# Designing a nanobody against a bacterial FeoA-like protein

A phenylalanine on one of the target's strands lies at the heart of this site, with helices on one side and more strands on the other. The target is a bacterial protein containing a ferrous iron transporter FeoA-like domain, and the binder is a nanobody of 125 residues. Every structure here is predicted, and each effect on binding is a computer model's judgement rather than a measurement.

Target sequence: MNRAAIAAISLDQLPNHQWATVLEVSRPEEAEVRDLVLRLTEIGFVPGEMVRIVATGVPNREPLAVRLGHTTFALRRHEAALVRVLPGATHHG

Starting nanobody: QVQLVESGGGVVQPGRSLRLSCAASGSISSLDDMGWYRQAPGKQRELVASIEIGDSTTNYADSVKGRFTISRDNSKNTMYLQMNSLKPEDTAVYYCYAFRFPSSSGSITKPYEYWGQGTQVTVSS

Numbering runs sequentially along each chain and follows no antibody scheme. The nanobody's third binding loop, CDR3, lies across that phenylalanine, Phe73, while its second, CDR2, meets the target around Thr56 and Val58. Each design makes one replacement in the nanobody and is compared with the parent, the best design so far.

## Lysine 110 to proline

Lys110 in CDR3 rests against the target's Phe73. If the proline replacement is tested, it is predicted to come out behind the parent. The model cannot place this design reliably. Proline may constrain the backbone just beside Thr109, which hydrogen-bonds to the target.

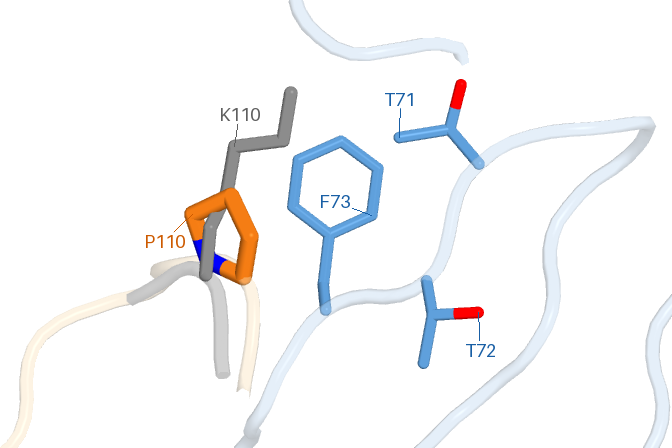
Lysine 110 to proline near Thr71, Thr72 and Phe73, with the old side chain gray, the new one orange and target residues blue. Each close-up shows one of several predicted models, with close polar atoms joined by dashes; some don't hold up in repeat predictions, and the text doesn't count them.

## Proline 111 to asparagine

Pro111 in CDR3 sits against the target's Thr72 and Phe73. On this prediction, asparagine would make binding weaker. No dependable pose emerges. Proline offers a nonpolar ring and a stiff backbone, and asparagine probably sacrifices both advantages.

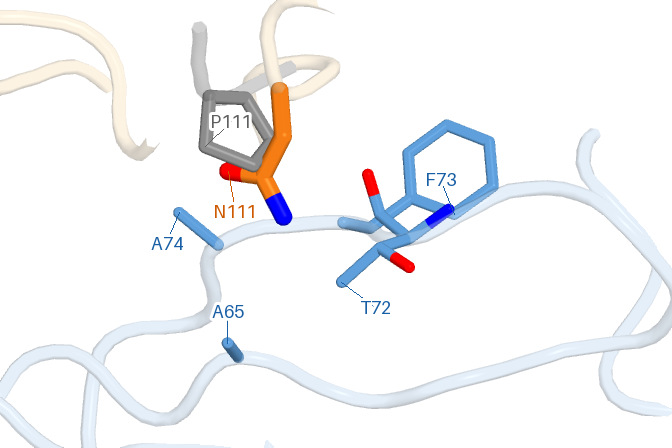
Proline 111 to asparagine, with the target's Ala65, Thr72, Phe73 and Ala74.

## Serine 107 to tyrosine

Ser107 in CDR3 hydrogen-bonds to the target's Glu79 and, through its backbone, to Arg39. The predicted grip of the tyrosine variant loosens. Its placement is uncertain, but a large ring may not fit where a short side chain serves.

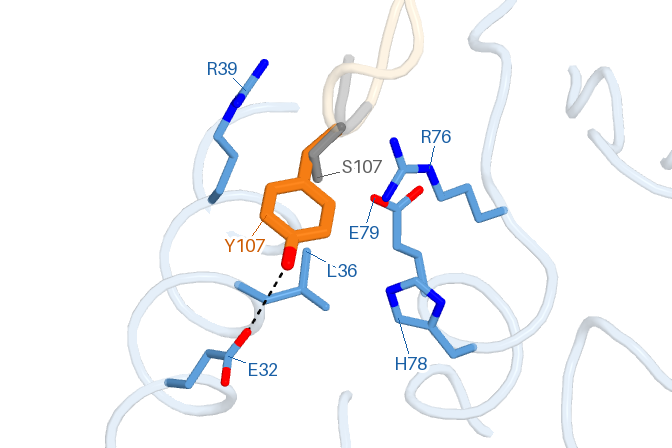
Serine 107 to tyrosine, with the target's Glu32, Leu36, Arg39, Arg76, His78 and Glu79.

## Isoleucine 108 to methionine

Ile108 in CDR3 nestles among the target's Leu36, Arg39, Leu40, Ile43 and Phe73, and its backbone hydrogen-bonds to Arg39. Methionine is expected to fall behind the parent if tested. The model settles on no firm pose. This largely hydrophobic patch may prefer a compact, branched side chain to a long, flexible one.

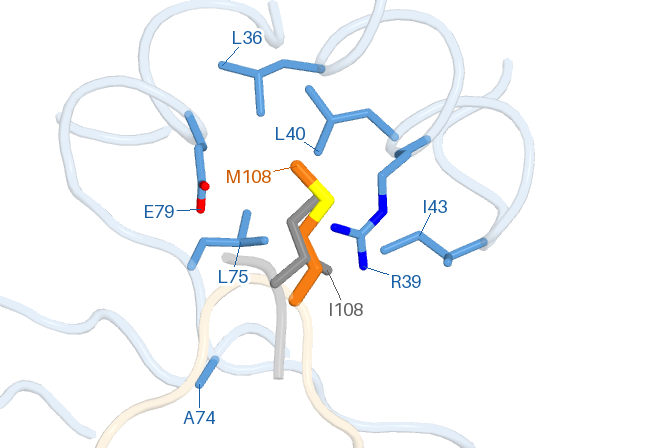
Isoleucine 108 to methionine, with the target's Leu36, Arg39, Leu40, Ile43, Ala74, Leu75 and Glu79.

## Asparagine 59 to proline

Asn59 in CDR2 leans on the target's His17. By this prediction, proline would leave binding about the same, so the parent stays. Proline keeps the contact, although hydrogen bonds from the nanobody's Ser50 to His17 and from its Ile108 backbone to Arg39 disappear. Neither bond seems essential.

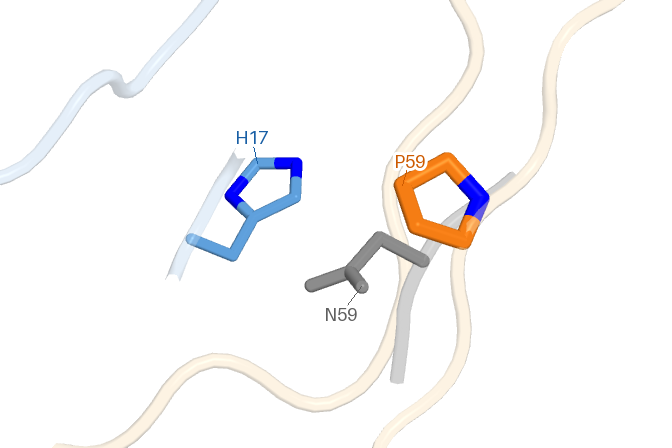
Asparagine 59 to proline, with the target's His17.

## Serine 107 to isoleucine

The parent's Ser107 makes hydrogen bonds with the target's Glu79 and Arg39. With isoleucine, the computed grip slackens. There is no trustworthy pose to inspect. Isoleucine and tyrosine are both bulkier than serine, and probably neither can put a hydroxyl where Glu79 accepts it.

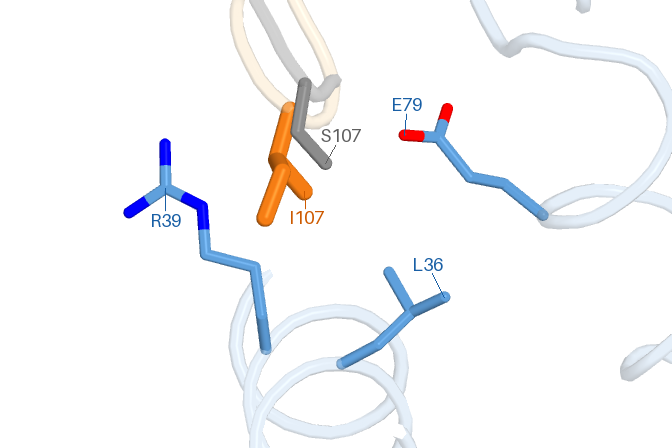
Serine 107 to isoleucine, with the target's Leu36, Arg39 and Glu79.

## Glycine 106 to leucine

Gly106 in CDR3 only grazes the target's Arg76. In a test, leucine is predicted to trail the parent. The complex is left unresolved, and so faint a contact explains little. The loop may need glycine's freedom to bend.

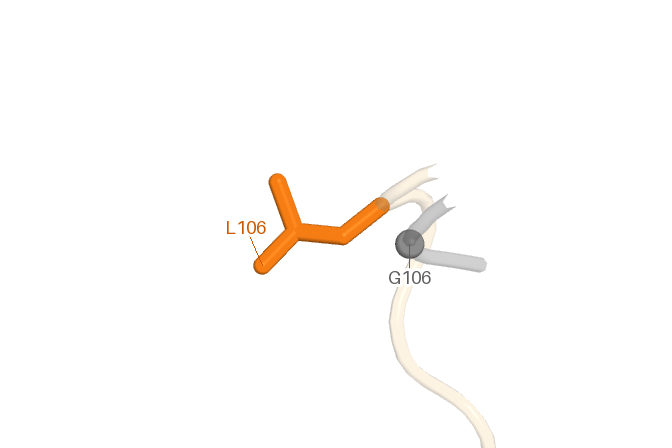
Glycine 106 to leucine, with no target residue close enough to draw.

## Glycine 54 to valine

Gly54 in CDR2 just brushes the target's Val58. The prediction is that valine would weaken binding. The model finds no convincing arrangement. Glycine often permits tight turns that other residues strain to make, which may be its role here.

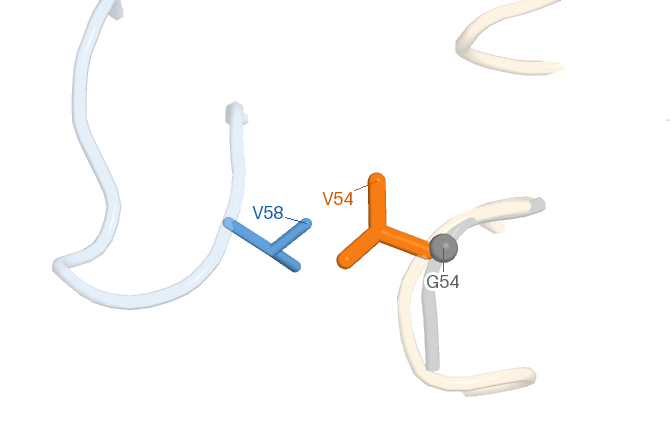
Glycine 54 to valine, laid onto the parent's pose, with the target's Val58.

## Threonine 109 to histidine

Thr109 in CDR3 forms a backbone-to-backbone hydrogen bond with the target's Ala74. The histidine variant's modelled grip loosens. Its pose is unreliable, and the parent's contacts offer no explanation, since histidine has the same backbone atoms. All the replacements so far are set aside.

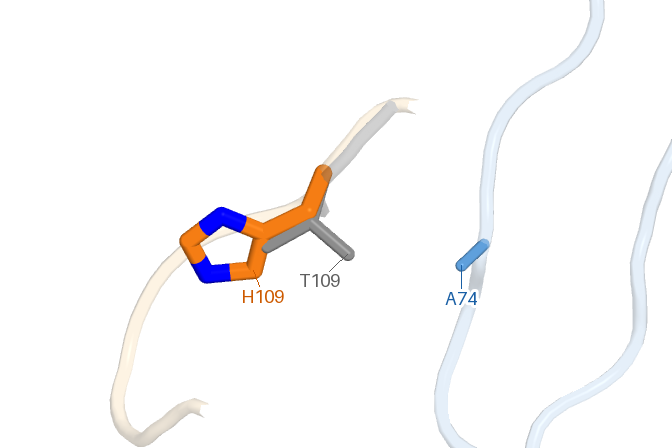
Threonine 109 to histidine, with the target's Ala74.

## Phenylalanine 99 to valine

Phe99 in CDR3 lies against the target's Ala55 and Ala65. If valine is tested, it is predicted to come out far ahead, and this design becomes the parent.

Val99 keeps only the Ala55 contact, but other nanobody residues gain close contacts: Phe101 with Ala55, Pro111 with Ala74, and Glu113 with Thr72. The bulky ring may have held the loop away from the target's strands. A smaller side chain can improve an interface by letting its neighbours settle.

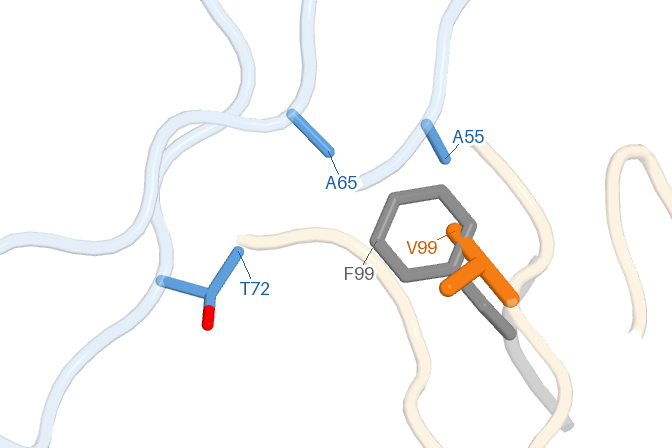
Phenylalanine 99 to valine, with the target's Ala55, Ala65 and Thr72.

## Arginine 100 to glutamine

Arg100 in CDR3 has no consistent contact with the target. On this prediction, glutamine would make little difference to binding, and it is not kept. It makes no lasting contact either, so the charge here seems unimportant.

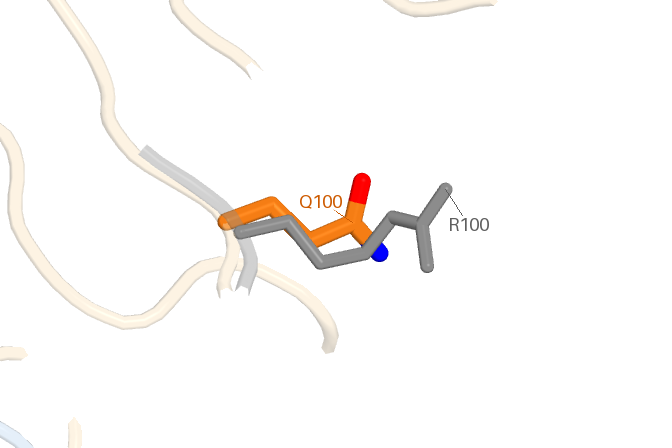
Arginine 100 to glutamine, with no target residue close enough to draw.

## Aspartate 55 to valine

Asp55 in CDR2 touches the target's Val58. The valine variant's predicted grip loosens sharply, and the parent stands. The new residue still meets Val58, so the contacts do not explain the loss. Aspartate often stabilises turns, and it may support this loop's shape.

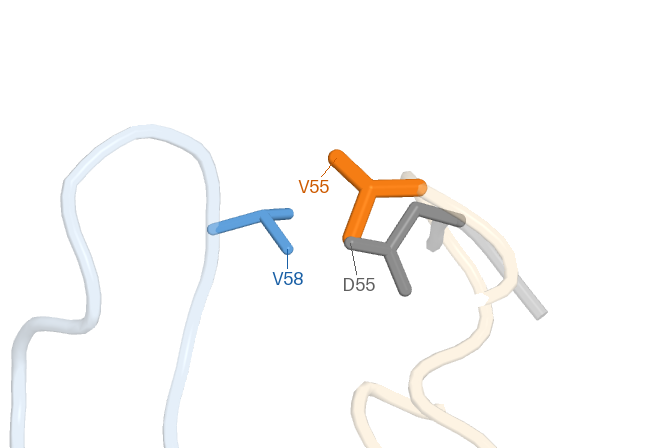
Aspartate 55 to valine, with the target's Val58.

## Glutamate 52 to arginine

In the parent, Glu52 in CDR2 hydrogen-bonds to the target's Thr56. Arginine is expected to come out ahead if tested, and it is carried forward with Val99.

Arg52 also bonds to Thr56 and adds contact with Val58. Its long hydrocarbon stem can cover a nonpolar surface while its tip donates hydrogen bonds. That reach is a likelier explanation than charge pairing, since no salt bridge appears.

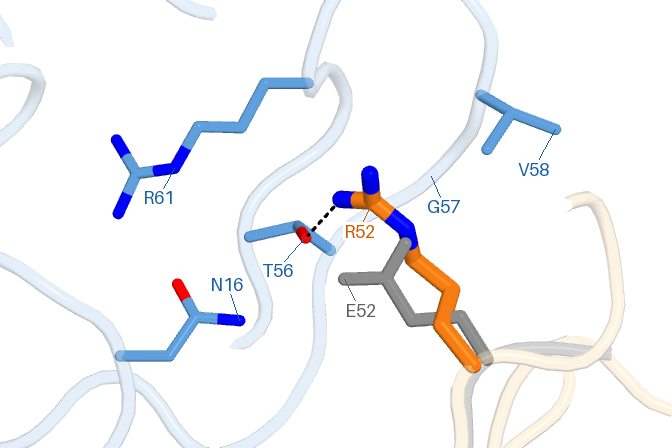
Glutamate 52 to arginine, with the target's Asn16, Thr56, Gly57, Val58 and Arg61.

## Threonine 109 to glutamine

The parent's Thr109 still pairs its backbone with the target's Ala74. Glutamine is predicted to leave binding much as it is, so threonine stays. The backbone bond survives and the side chain adds no contact, which suggests that threonine's own side chain is dispensable.

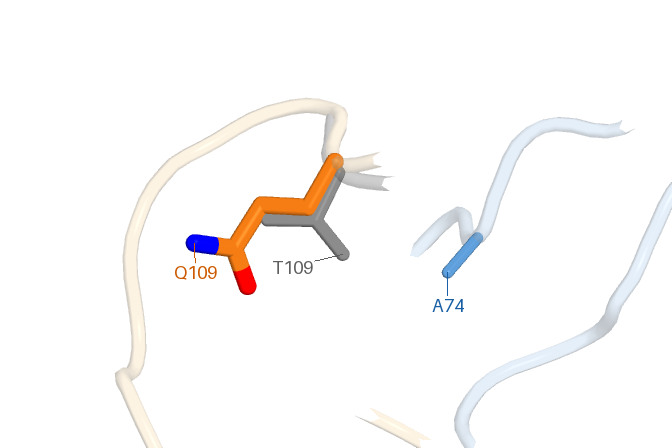
Threonine 109 to glutamine, with the target's Ala74.

## Glycine 54 to leucine

Gly54 in CDR2 remains at the fringe of the target's Val58. With leucine, the computed grip becomes far looser, and the replacement is dropped. Leu54 does reach Val58, but the nanobody's Asp55 loses its contact there. Together with the valine result, this suggests that a bulky side chain distorts the turn.

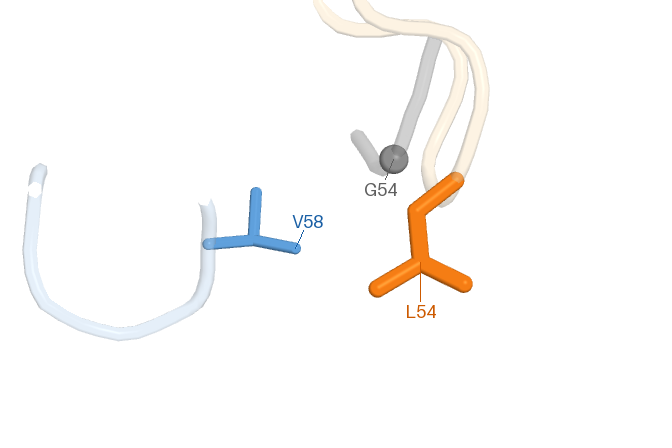
Glycine 54 to leucine, with the target's Val58.

## Serine 105 to threonine

Ser105 in CDR3 hydrogen-bonds through its backbone to the target's Arg76. If tested, threonine is expected to finish level with the parent, which is retained. The bond persists, probably because an extra methyl group hardly disturbs the backbone.

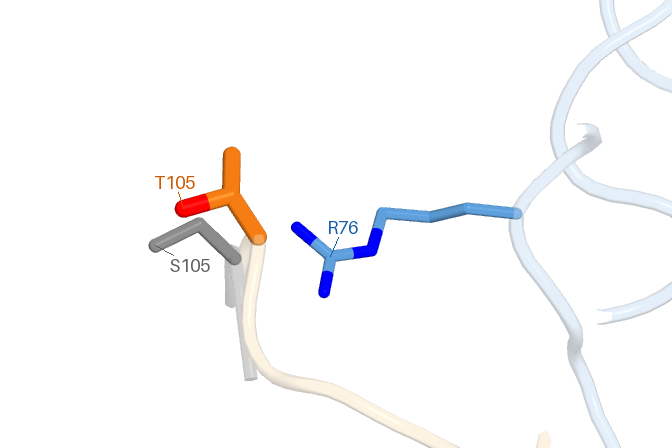
Serine 105 to threonine, with the target's Arg76.

## Threonine 109 to tyrosine

Thr109 in CDR3 holds the target's Ala74 by its backbone alone. On this prediction, tyrosine would make binding stronger, and it joins Val99 and Arg52 in the parent.

Tyr109 keeps the hydrogen bond and also lies against Ala74, while the nanobody's Lys110 gains contact with Thr71. In exchange, its Phe101 leaves Leu64, and its Ile108 leaves Ile43 and Leu75. The broad ring may supply packing that glutamine cannot. A ring alone seems insufficient, since histidine fares worse, although that comparison uses an earlier parent.

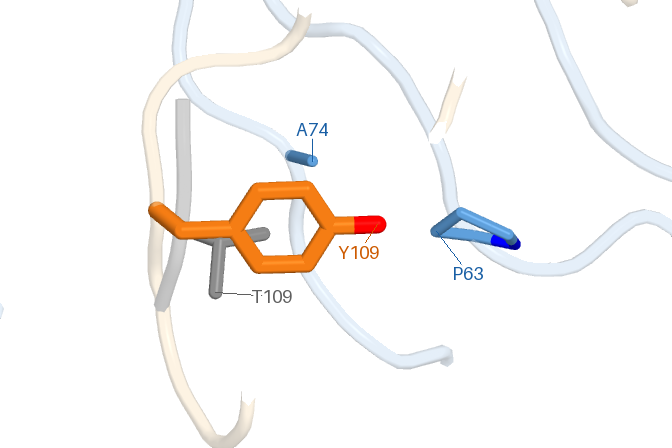
Threonine 109 to tyrosine, with the target's Pro63 and Ala74.

## Isoleucine 108 to valine

Ile108 in CDR3 now touches the target's Leu36, Arg39 and Leu40. The valine variant's predicted grip neither tightens nor loosens appreciably, so isoleucine stays. Val108 keeps Leu40 and trades the others for Leu75. Unlike methionine, it shares isoleucine's branching near the backbone, which may be what suits this patch.

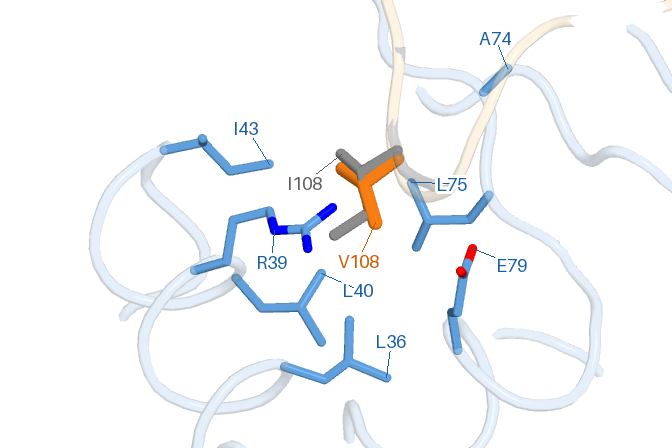
Isoleucine 108 to valine, with the target's Leu36, Arg39, Leu40, Ile43, Ala74, Leu75 and Glu79.

## The final design

The best design combines phenylalanine 99 to valine, glutamate 52 to arginine and threonine 109 to tyrosine. It is predicted to bind far better than the starting nanobody, and the model is confident of its interface.

Final nanobody: QVQLVESGGGVVQPGRSLRLSCAASGSISSLDDMGWYRQAPGKQRELVASIRIGDSTTNYADSVKGRFTISRDNSKNTMYLQMNSLKPEDTAVYYCYAVRFPSSSGSIYKPYEYWGQGTQVTVSS

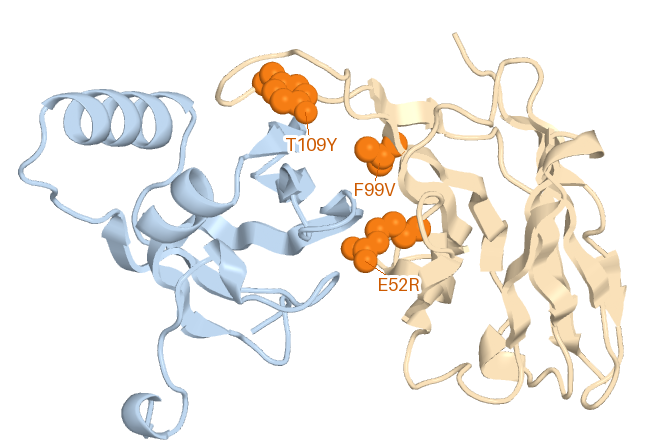
The whole final complex, with the target pale blue, the nanobody pale orange and the changed side chains as orange spheres.

## What this target wants from a binder

The predictions favor a CDR3 that lies close along the target's strands. That means a small hydrophobic residue at nanobody position 99, beside Phe101, which covers the target from Ala55 to Ala74. At position 109 they favor tyrosine, with its backbone bonded to Ala74. Lys110 and Pro111 cover the target's Phe73, and Glu113 forms a salt bridge with its Arg67, although Phe101 and Glu113 are never varied.

Against the target's helices, the predictions favor serine at nanobody position 107 for Glu79, and isoleucine or valine at 108 for the patch around Leu40. In CDR2 they favor arginine at 52, reaching the target's Thr56 and Val58. Nanobody positions 59, 100 and 105 each tolerate the one alternative tried.

The predictions argue against bulk in place of the nanobody's Gly54, Gly106 or Ser107, and against phenylalanine at 99. They also disfavor valine at 55, methionine at 108, histidine at 109, proline at 110 and asparagine at 111.